# Reading a nanobody interface, mutation by mutation

The target, a PCRF domain-containing protein from Nitrospirota (possibly one domain of it): MTNEDNVASELLGEITTLLNRFPKVLEHRAAEIEATGKDPELASKLAKGADAMRDSGNLYITWARHFAGLSEGTSDAADDEDESGTFDV

The starting nanobody (VHH): QVQLVETGGGLVQPGGSLKLSCAASGSLFRNSLMGWYRQAPGKQRELVATMASSGITKSEDSVKGRFTISRDNAKNTVYLQMNSLKPEDTAVYYCNALRIGGGLLDYWGQGTQVTVSS

Modelled complex:
Amino acid sequence: MTNEDNVASELLGEITTLLNRFPKVLEHRAAEIEATGKDPELASKLAKGADAMRDSGNLYITWARHFAGLSEGTSDAADDEDESGTFDV
Amino acid sequence: QVQLVETGGGLVQPGGSLKLSCAASGSLFRNSLMGWYRQAPGKQRELVATMASSGITKSEDSVKGRFTISRDNAKNTVYLQMNSLKPEDTAVYYCNALRIGGGLLDYWGQGTQVTVSS
């Protein structure tokens, strides 16, 4: 059902994975540079960049999920994959 | 322990205003995209507006110009100012926090009822 019926939601799953990983790569690199003590300004830039990328990613995912839901139409909430069972069924 | 608590709902006449509040734990507030959703009877929950931790806001087209999201960082609270309310704005309004941390983690409040009645 899911994979064949909603290309937008499936693609969003892949995008979400990458958006979650990229800021972590920057944070890890910033921590490595910080541990050397040799270029604290670069470490700070990468850490701030990771924060900015995370913020942008959260925004993207939230609105992309909204539009992916619109692409599926107004079917019953049985298709809602981010529902934790406390809202609107 | 993470909680989101919405307040400020109520009954209002068309054209009226309400201001909703959502108080969050400090850790969740600082690290999440905060958002407002609403669910009208018989409909799916829909996104209304978001506030990024950077302060960037975005609203769904159906409420642009009428609803404004804002925040008070000292109180870990986001607000939804709703003006020019219409009967179609009648819904339970939910606060949401989205946090990326190894997967998607959505946190939801219990909701507050807004009723716009002629």

The site centered on a helical stretch of the target, with polar D55 and N58, hydrophobic L59, I61 and W63, and charged R65. Target N20 and a loop containing T74 and S75 flanked it. Numbering is sequential along each chain, not by antibody convention.

All structures and binding outcomes here were predicted from models, not measured. Each round was compared with the parent sequence, the best design up to that point.

## Round 1: S53H

Binder S53, in CDR2, hydrogen-bonded to target D55 through its backbone and side chain. Predicted affinity following S53H turned out lower. The variant had no reliable pose, but a bulky ring may fit poorly where a small hydroxyl met the carboxylate.

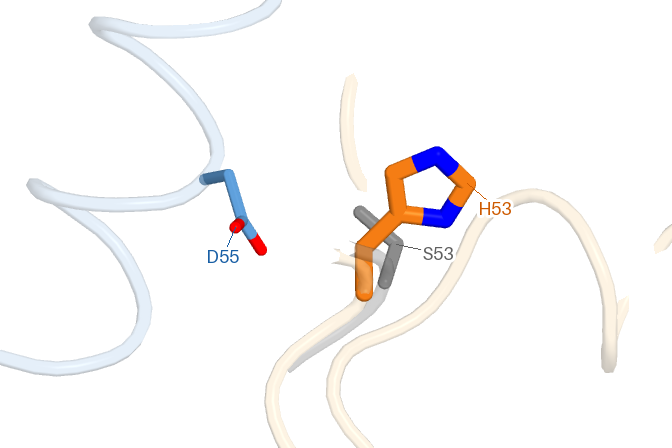
S53H beside target D55, with the old side chain gray, the new one orange and target residues blue. Throughout, dashed lines are the polar contacts of just the one model drawn; the description keeps to bonds found in a majority of the models.

## Round 2: L33I/T50S

L33 in CDR1 lay against target N58, L59 and T62, while T50 in CDR2 touched and hydrogen-bonded to target W63. Following L33I/T50S, the modeled complex was less stable. Its geometry was uncertain, and either the altered branching or the lost methyl group could have loosened the fit.

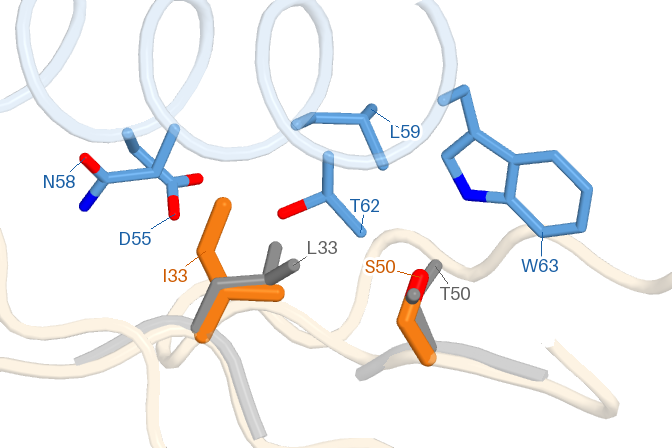
L33I/T50S overlaid on the parent pose, with target D55, N58, L59, T62 and W63.

## Round 3: K58F/S59Q

In CDR2, K58 rested on target W63, which S59 only grazed. As a result of K58F/S59Q, predicted affinity decreased. Phenylalanine can stack with tryptophan, but no dependable pose supported that here, and neither mutation could be blamed alone.

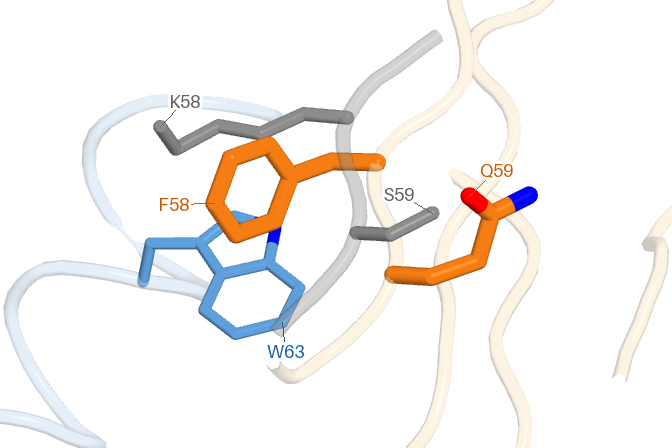
K58F/S59Q beside target W63.

## Round 4: A52L

A52 in CDR2 made only marginal contact with target D55. Computed affinity following A52L turned out lower. The new contacts could not be established, although leucine might have crowded the neighboring hydrogen bonds.

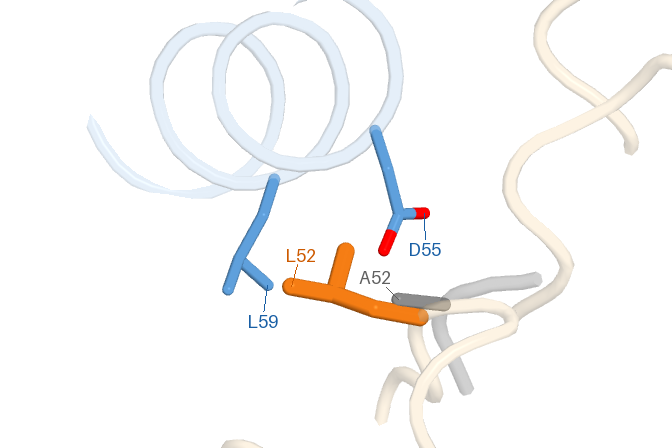
A52L overlaid on the parent pose, with target D55 and L59.

## Round 5: I56W

I56, also in CDR2, brushed target L59. Following I56W, the complex was predicted to be less stable. No convincing binding arrangement emerged, so a lack of room for the indole was only a possibility.

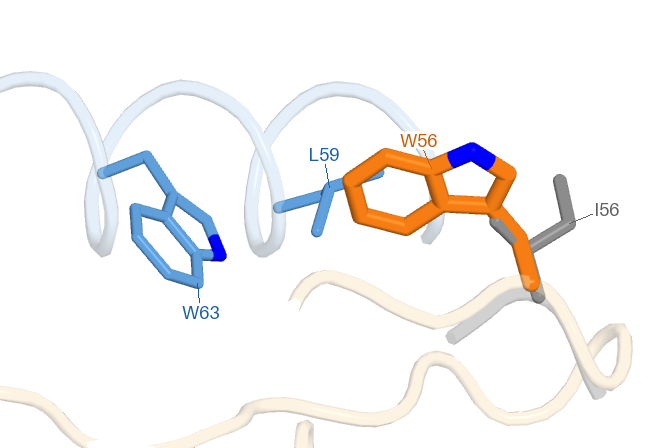
I56W placed on the parent pose, with target L59 and W63.

## Round 6: T50I

Binder T50 offered target W63 both packing and a hydrogen bond. As a result of T50I, expected affinity decreased. The pose was unresolved, but isoleucine keeps threonine's branching while lacking its hydroxyl, suggesting that the polar group or the smaller size mattered.

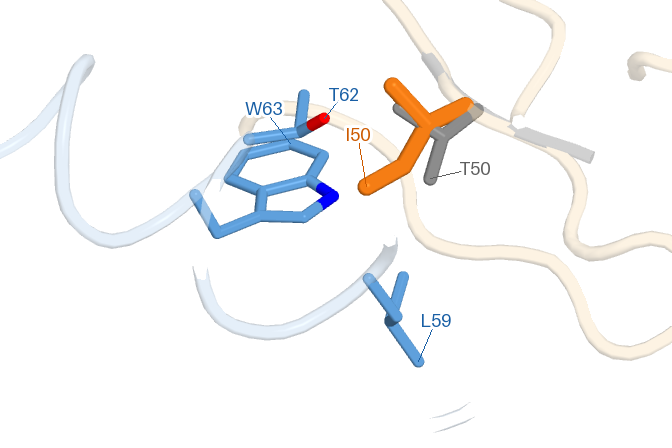
T50I overlaid on the parent pose, with target L59, T62 and W63.

## Round 7: G103P

G103 in CDR3 scarcely reached target N20. Predicted affinity following G103P turned out lower. The variant could not be placed reliably; proline may have restricted a backbone shape that glycine allowed. The starting nanobody was still the parent sequence.

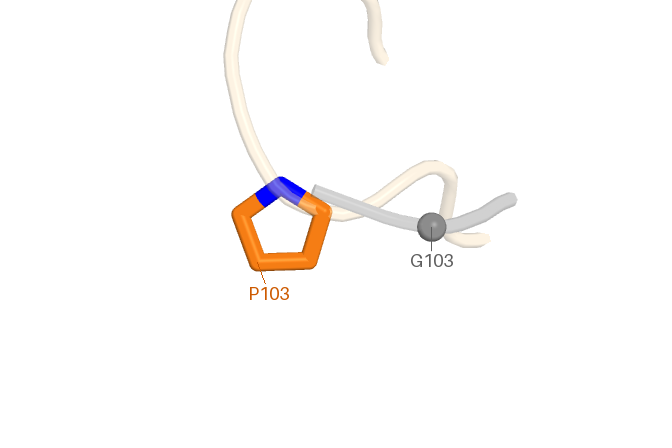
G103P overlaid on the parent pose, with no target residue close enough to draw.

## Round 8: Y107Q

Y107 in CDR3 had no persistent contact with the target. Following Y107Q, the modeled complex was more stable, and the mutation was kept. Q107 made no lasting contact either, although binder I100 gained packing against target R54. The contacts did not directly explain the result; an effect on loop shape was possible.

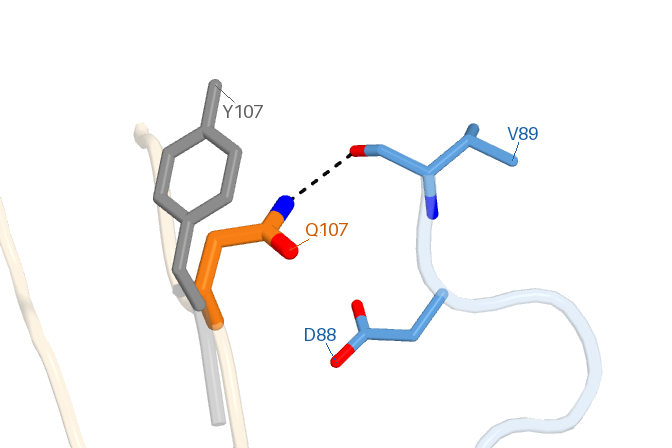
Y107Q with target D88 and V89.

## Round 9: I100V

In the new parent sequence, I100 of CDR3 nestled against target L19, R54, G57 and I61, and its backbone hydrogen-bonded to target N58. As a result of I100V, predicted affinity fell sharply. No trustworthy pose remained. Valine is just one carbon smaller, so this patch probably required a close fit.

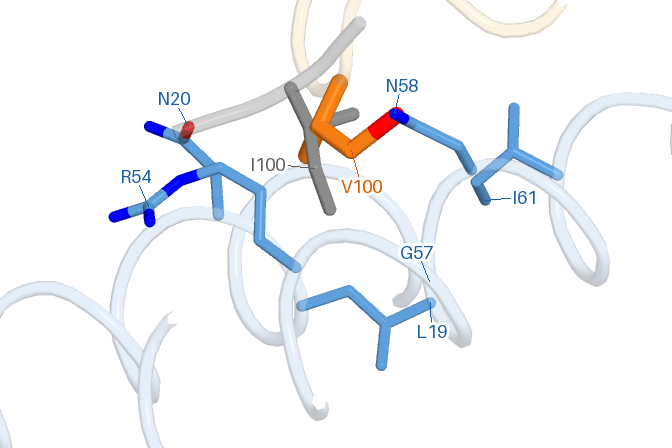
I100V among target L19, N20, R54, G57, N58 and I61.

## Round 10: S53R

Binder S53 still hydrogen-bonded to target D55. Computed affinity following S53R turned out lower, with no clear pose. Despite its complementary charge, arginine fared poorly, as histidine had, suggesting that compact hydrogen-bonding geometry mattered more than charge.

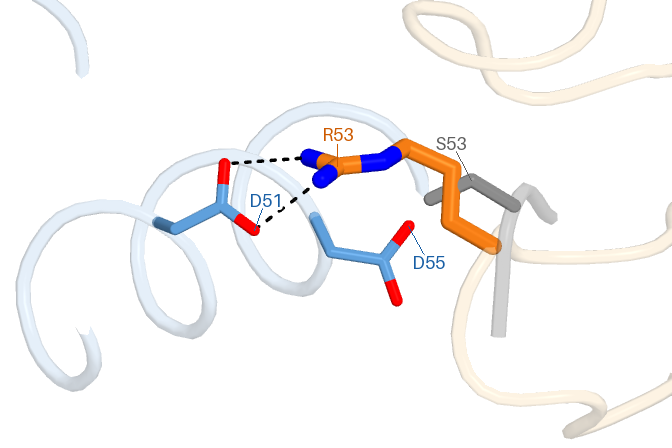
S53R with target D51 and D55.

## Round 11: L98F

L98 in CDR3 leaned on target N58. Following L98F, the complex was predicted to be more stable, and this variant became the parent sequence. F98 reached target N58, I61 and R65, while binder I100 lost contact with target R54. The broader ring likely covered the helix surface more fully.

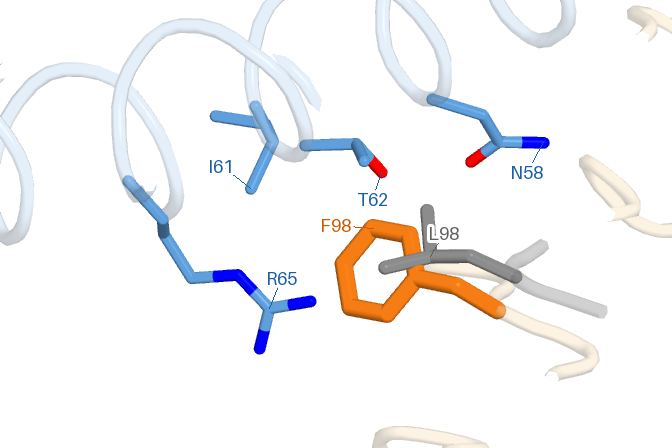
L98F with target N58, I61, T62 and R65.

## Round 12: I100W

Binder I100 now touched target L19 and G57, with a backbone hydrogen bond to N58. As a result of I100W, predicted affinity decreased. Tryptophan kept that bond but lay against target T16, N20 and I61, and binder G101 lost its backbone bond to N20. With both valine and tryptophan disfavored, isoleucine's size and shape seemed well matched to the site.

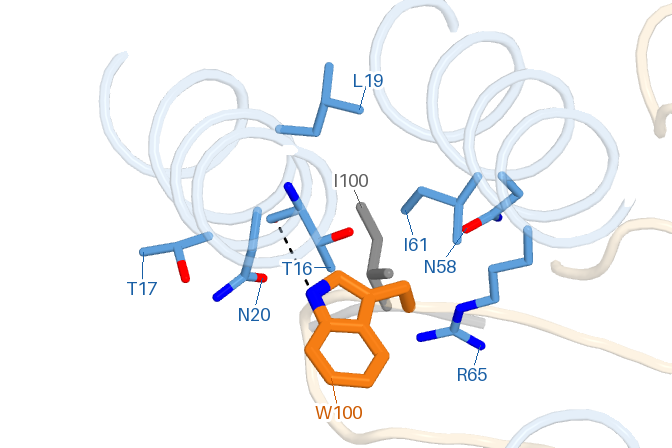
I100W among target residues including T16, L19, N20, N58 and I61.

## Round 13: F98L/I100W

Binder F98 covered target N58, I61 and R65, while I100 engaged target L19, G57 and N58. Modeled affinity following F98L/I100W turned out far lower.

The pose shifted, leaving L98 touching and backbone-bonded to target N58, and W100 against target D51 and R54. Binder R99 gained a backbone bond to N58, but binder G101 and D106 lost their links to target N20 and R65, respectively. The drop exceeded that for I100W alone, suggesting that F98 helped hold CDR3 in place.

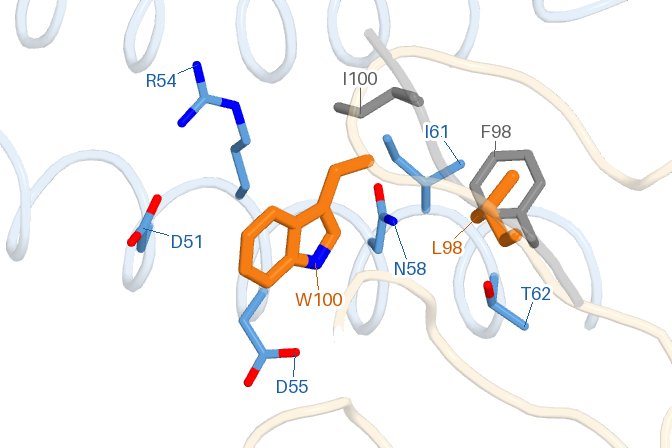
F98L/I100W with the parent overlaid on the new pose, near target D51, R54, D55, N58, I61 and T62.

## Round 14: L33A/S54N

Binder L33 contacted target N58, L59 and T62, and S54 in CDR2 hydrogen-bonded to target D55. Following L33A/S54N, the computed complex was less stable.

A33 reached only N58, and N54 touched D55 without hydrogen bonding. The G101 bond to target N20 and the D106 salt bridge to target R65 also disappeared. New contacts from binder N31, I56 and I100 apparently did not compensate, and either mutation could have been responsible.

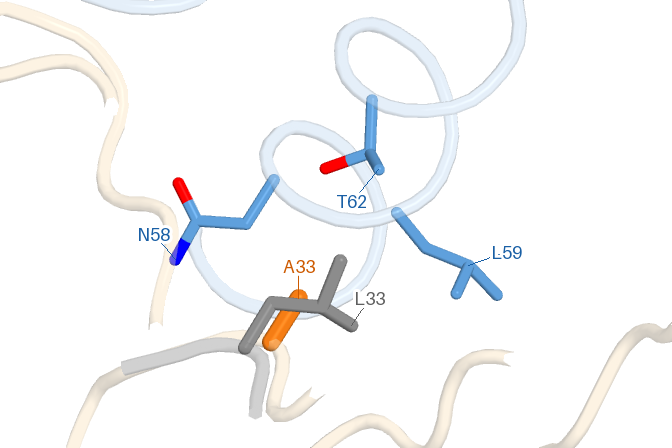
L33A with target N58, L59 and T62.

## Round 15: G101A/D106Y

In CDR3, the G101 backbone bonded to target N20, and D106 formed a salt bridge with target R65. As a result of G101A/D106Y, predicted affinity increased, and both mutations were carried forward.

In a shifted pose, Y106 hydrogen-bonded to R65, which binder F98 no longer touched. A101 only skimmed N20, and binder G102 took over the backbone bond. Tyrosine may have added useful surface while preserving a polar contact, but its effect could not be separated from alanine's.

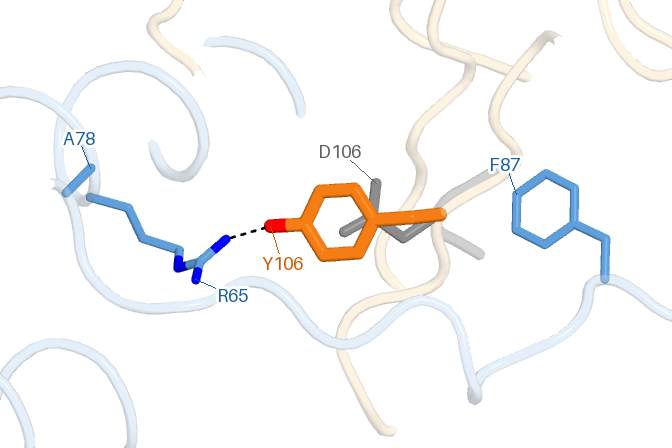
D106Y with target R65, A78 and F87.

## Round 16: R99Y

R99 in CDR3 had little contact with target N58. Predicted affinity following R99Y turned out much lower, and no credible pose was found. Arginine's sparse contacts did not explain so large a loss; it may have supported the loop's shape or complemented the acidic target.

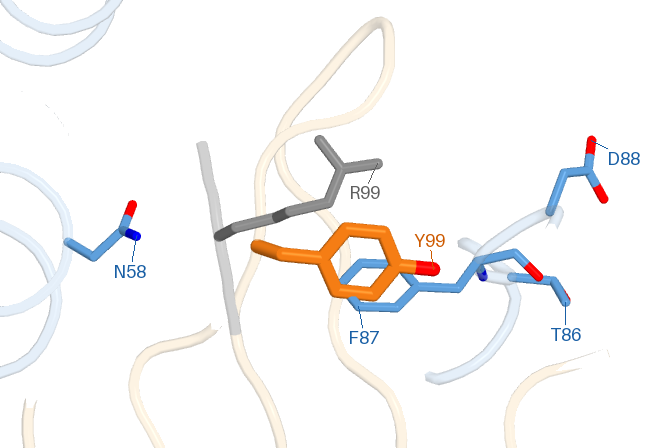
R99Y overlaid on the parent pose, with target N58, T86, F87 and D88.

## Round 17: K58M

Binder K58 lay against target W63. Following K58M, the modeled complex was more stable, and the mutation was retained. M58 contacted both W63 and F67 of the target. A flexible, uncharged chain probably suited this aromatic patch, perhaps better than the rigid ring in K58F/S59Q, though S59Q clouded that comparison.

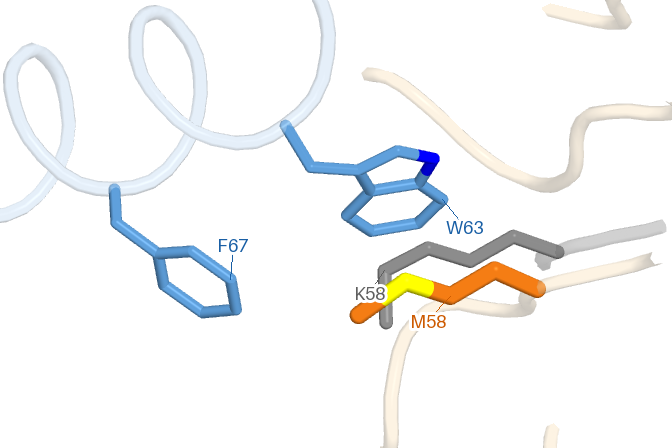
K58M with target W63 and F67.

## The resulting design

The best design carried K58M/L98F/G101A/D106Y/Y107Q: QVQLVETGGGLVQPGGSLKLSCAASGSLFRNSLMGWYRQAPGKQRELVATMASSGITMSEDSVKGRFTISRDNAKNTVYLQMNSLKPEDTAVYYCNAFRIAGGLLYQWGQGTQVTVSS

Its predicted binding was far better than that of the starting nanobody, and its interface was modeled with moderate confidence.

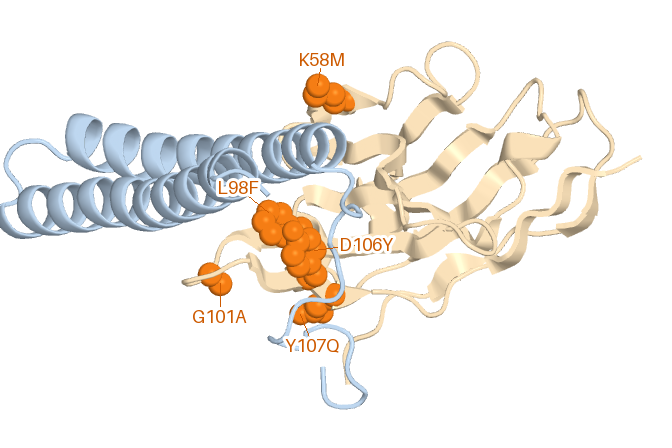
The whole final complex, with the target pale blue, the binder pale orange and side chains that differ from the start as orange spheres.

## What this target wants from a binder

The predictions favored closely fitted hydrophobic side chains along the target helices: binder F98 over target N58 and I61, binder I100 against target L19, N20 and I61, and binder M58 on target W63 and F67. Binder L33 covered target L59 and T62, while untested framework residues, including Y37, Q44, R45, L47 and E60, extended the interface across the helix and the following loop.

Polar contacts appeared best served by small hydroxyl residues in CDR2, with S53 and S54 at target D55 and T50 at target W63. Target R65 did not require a salt bridge, since binder Y106 was favored when paired with A101. Binder Q107 was preferred to tyrosine despite lacking steady contact.

The predictions argued against added bulk at binder positions 52, 53 and 56, isoleucine at 50, and shrinking or enlarging I100. They also disfavored G103P and especially R99Y, so a residue that hardly met the target was not necessarily free to change.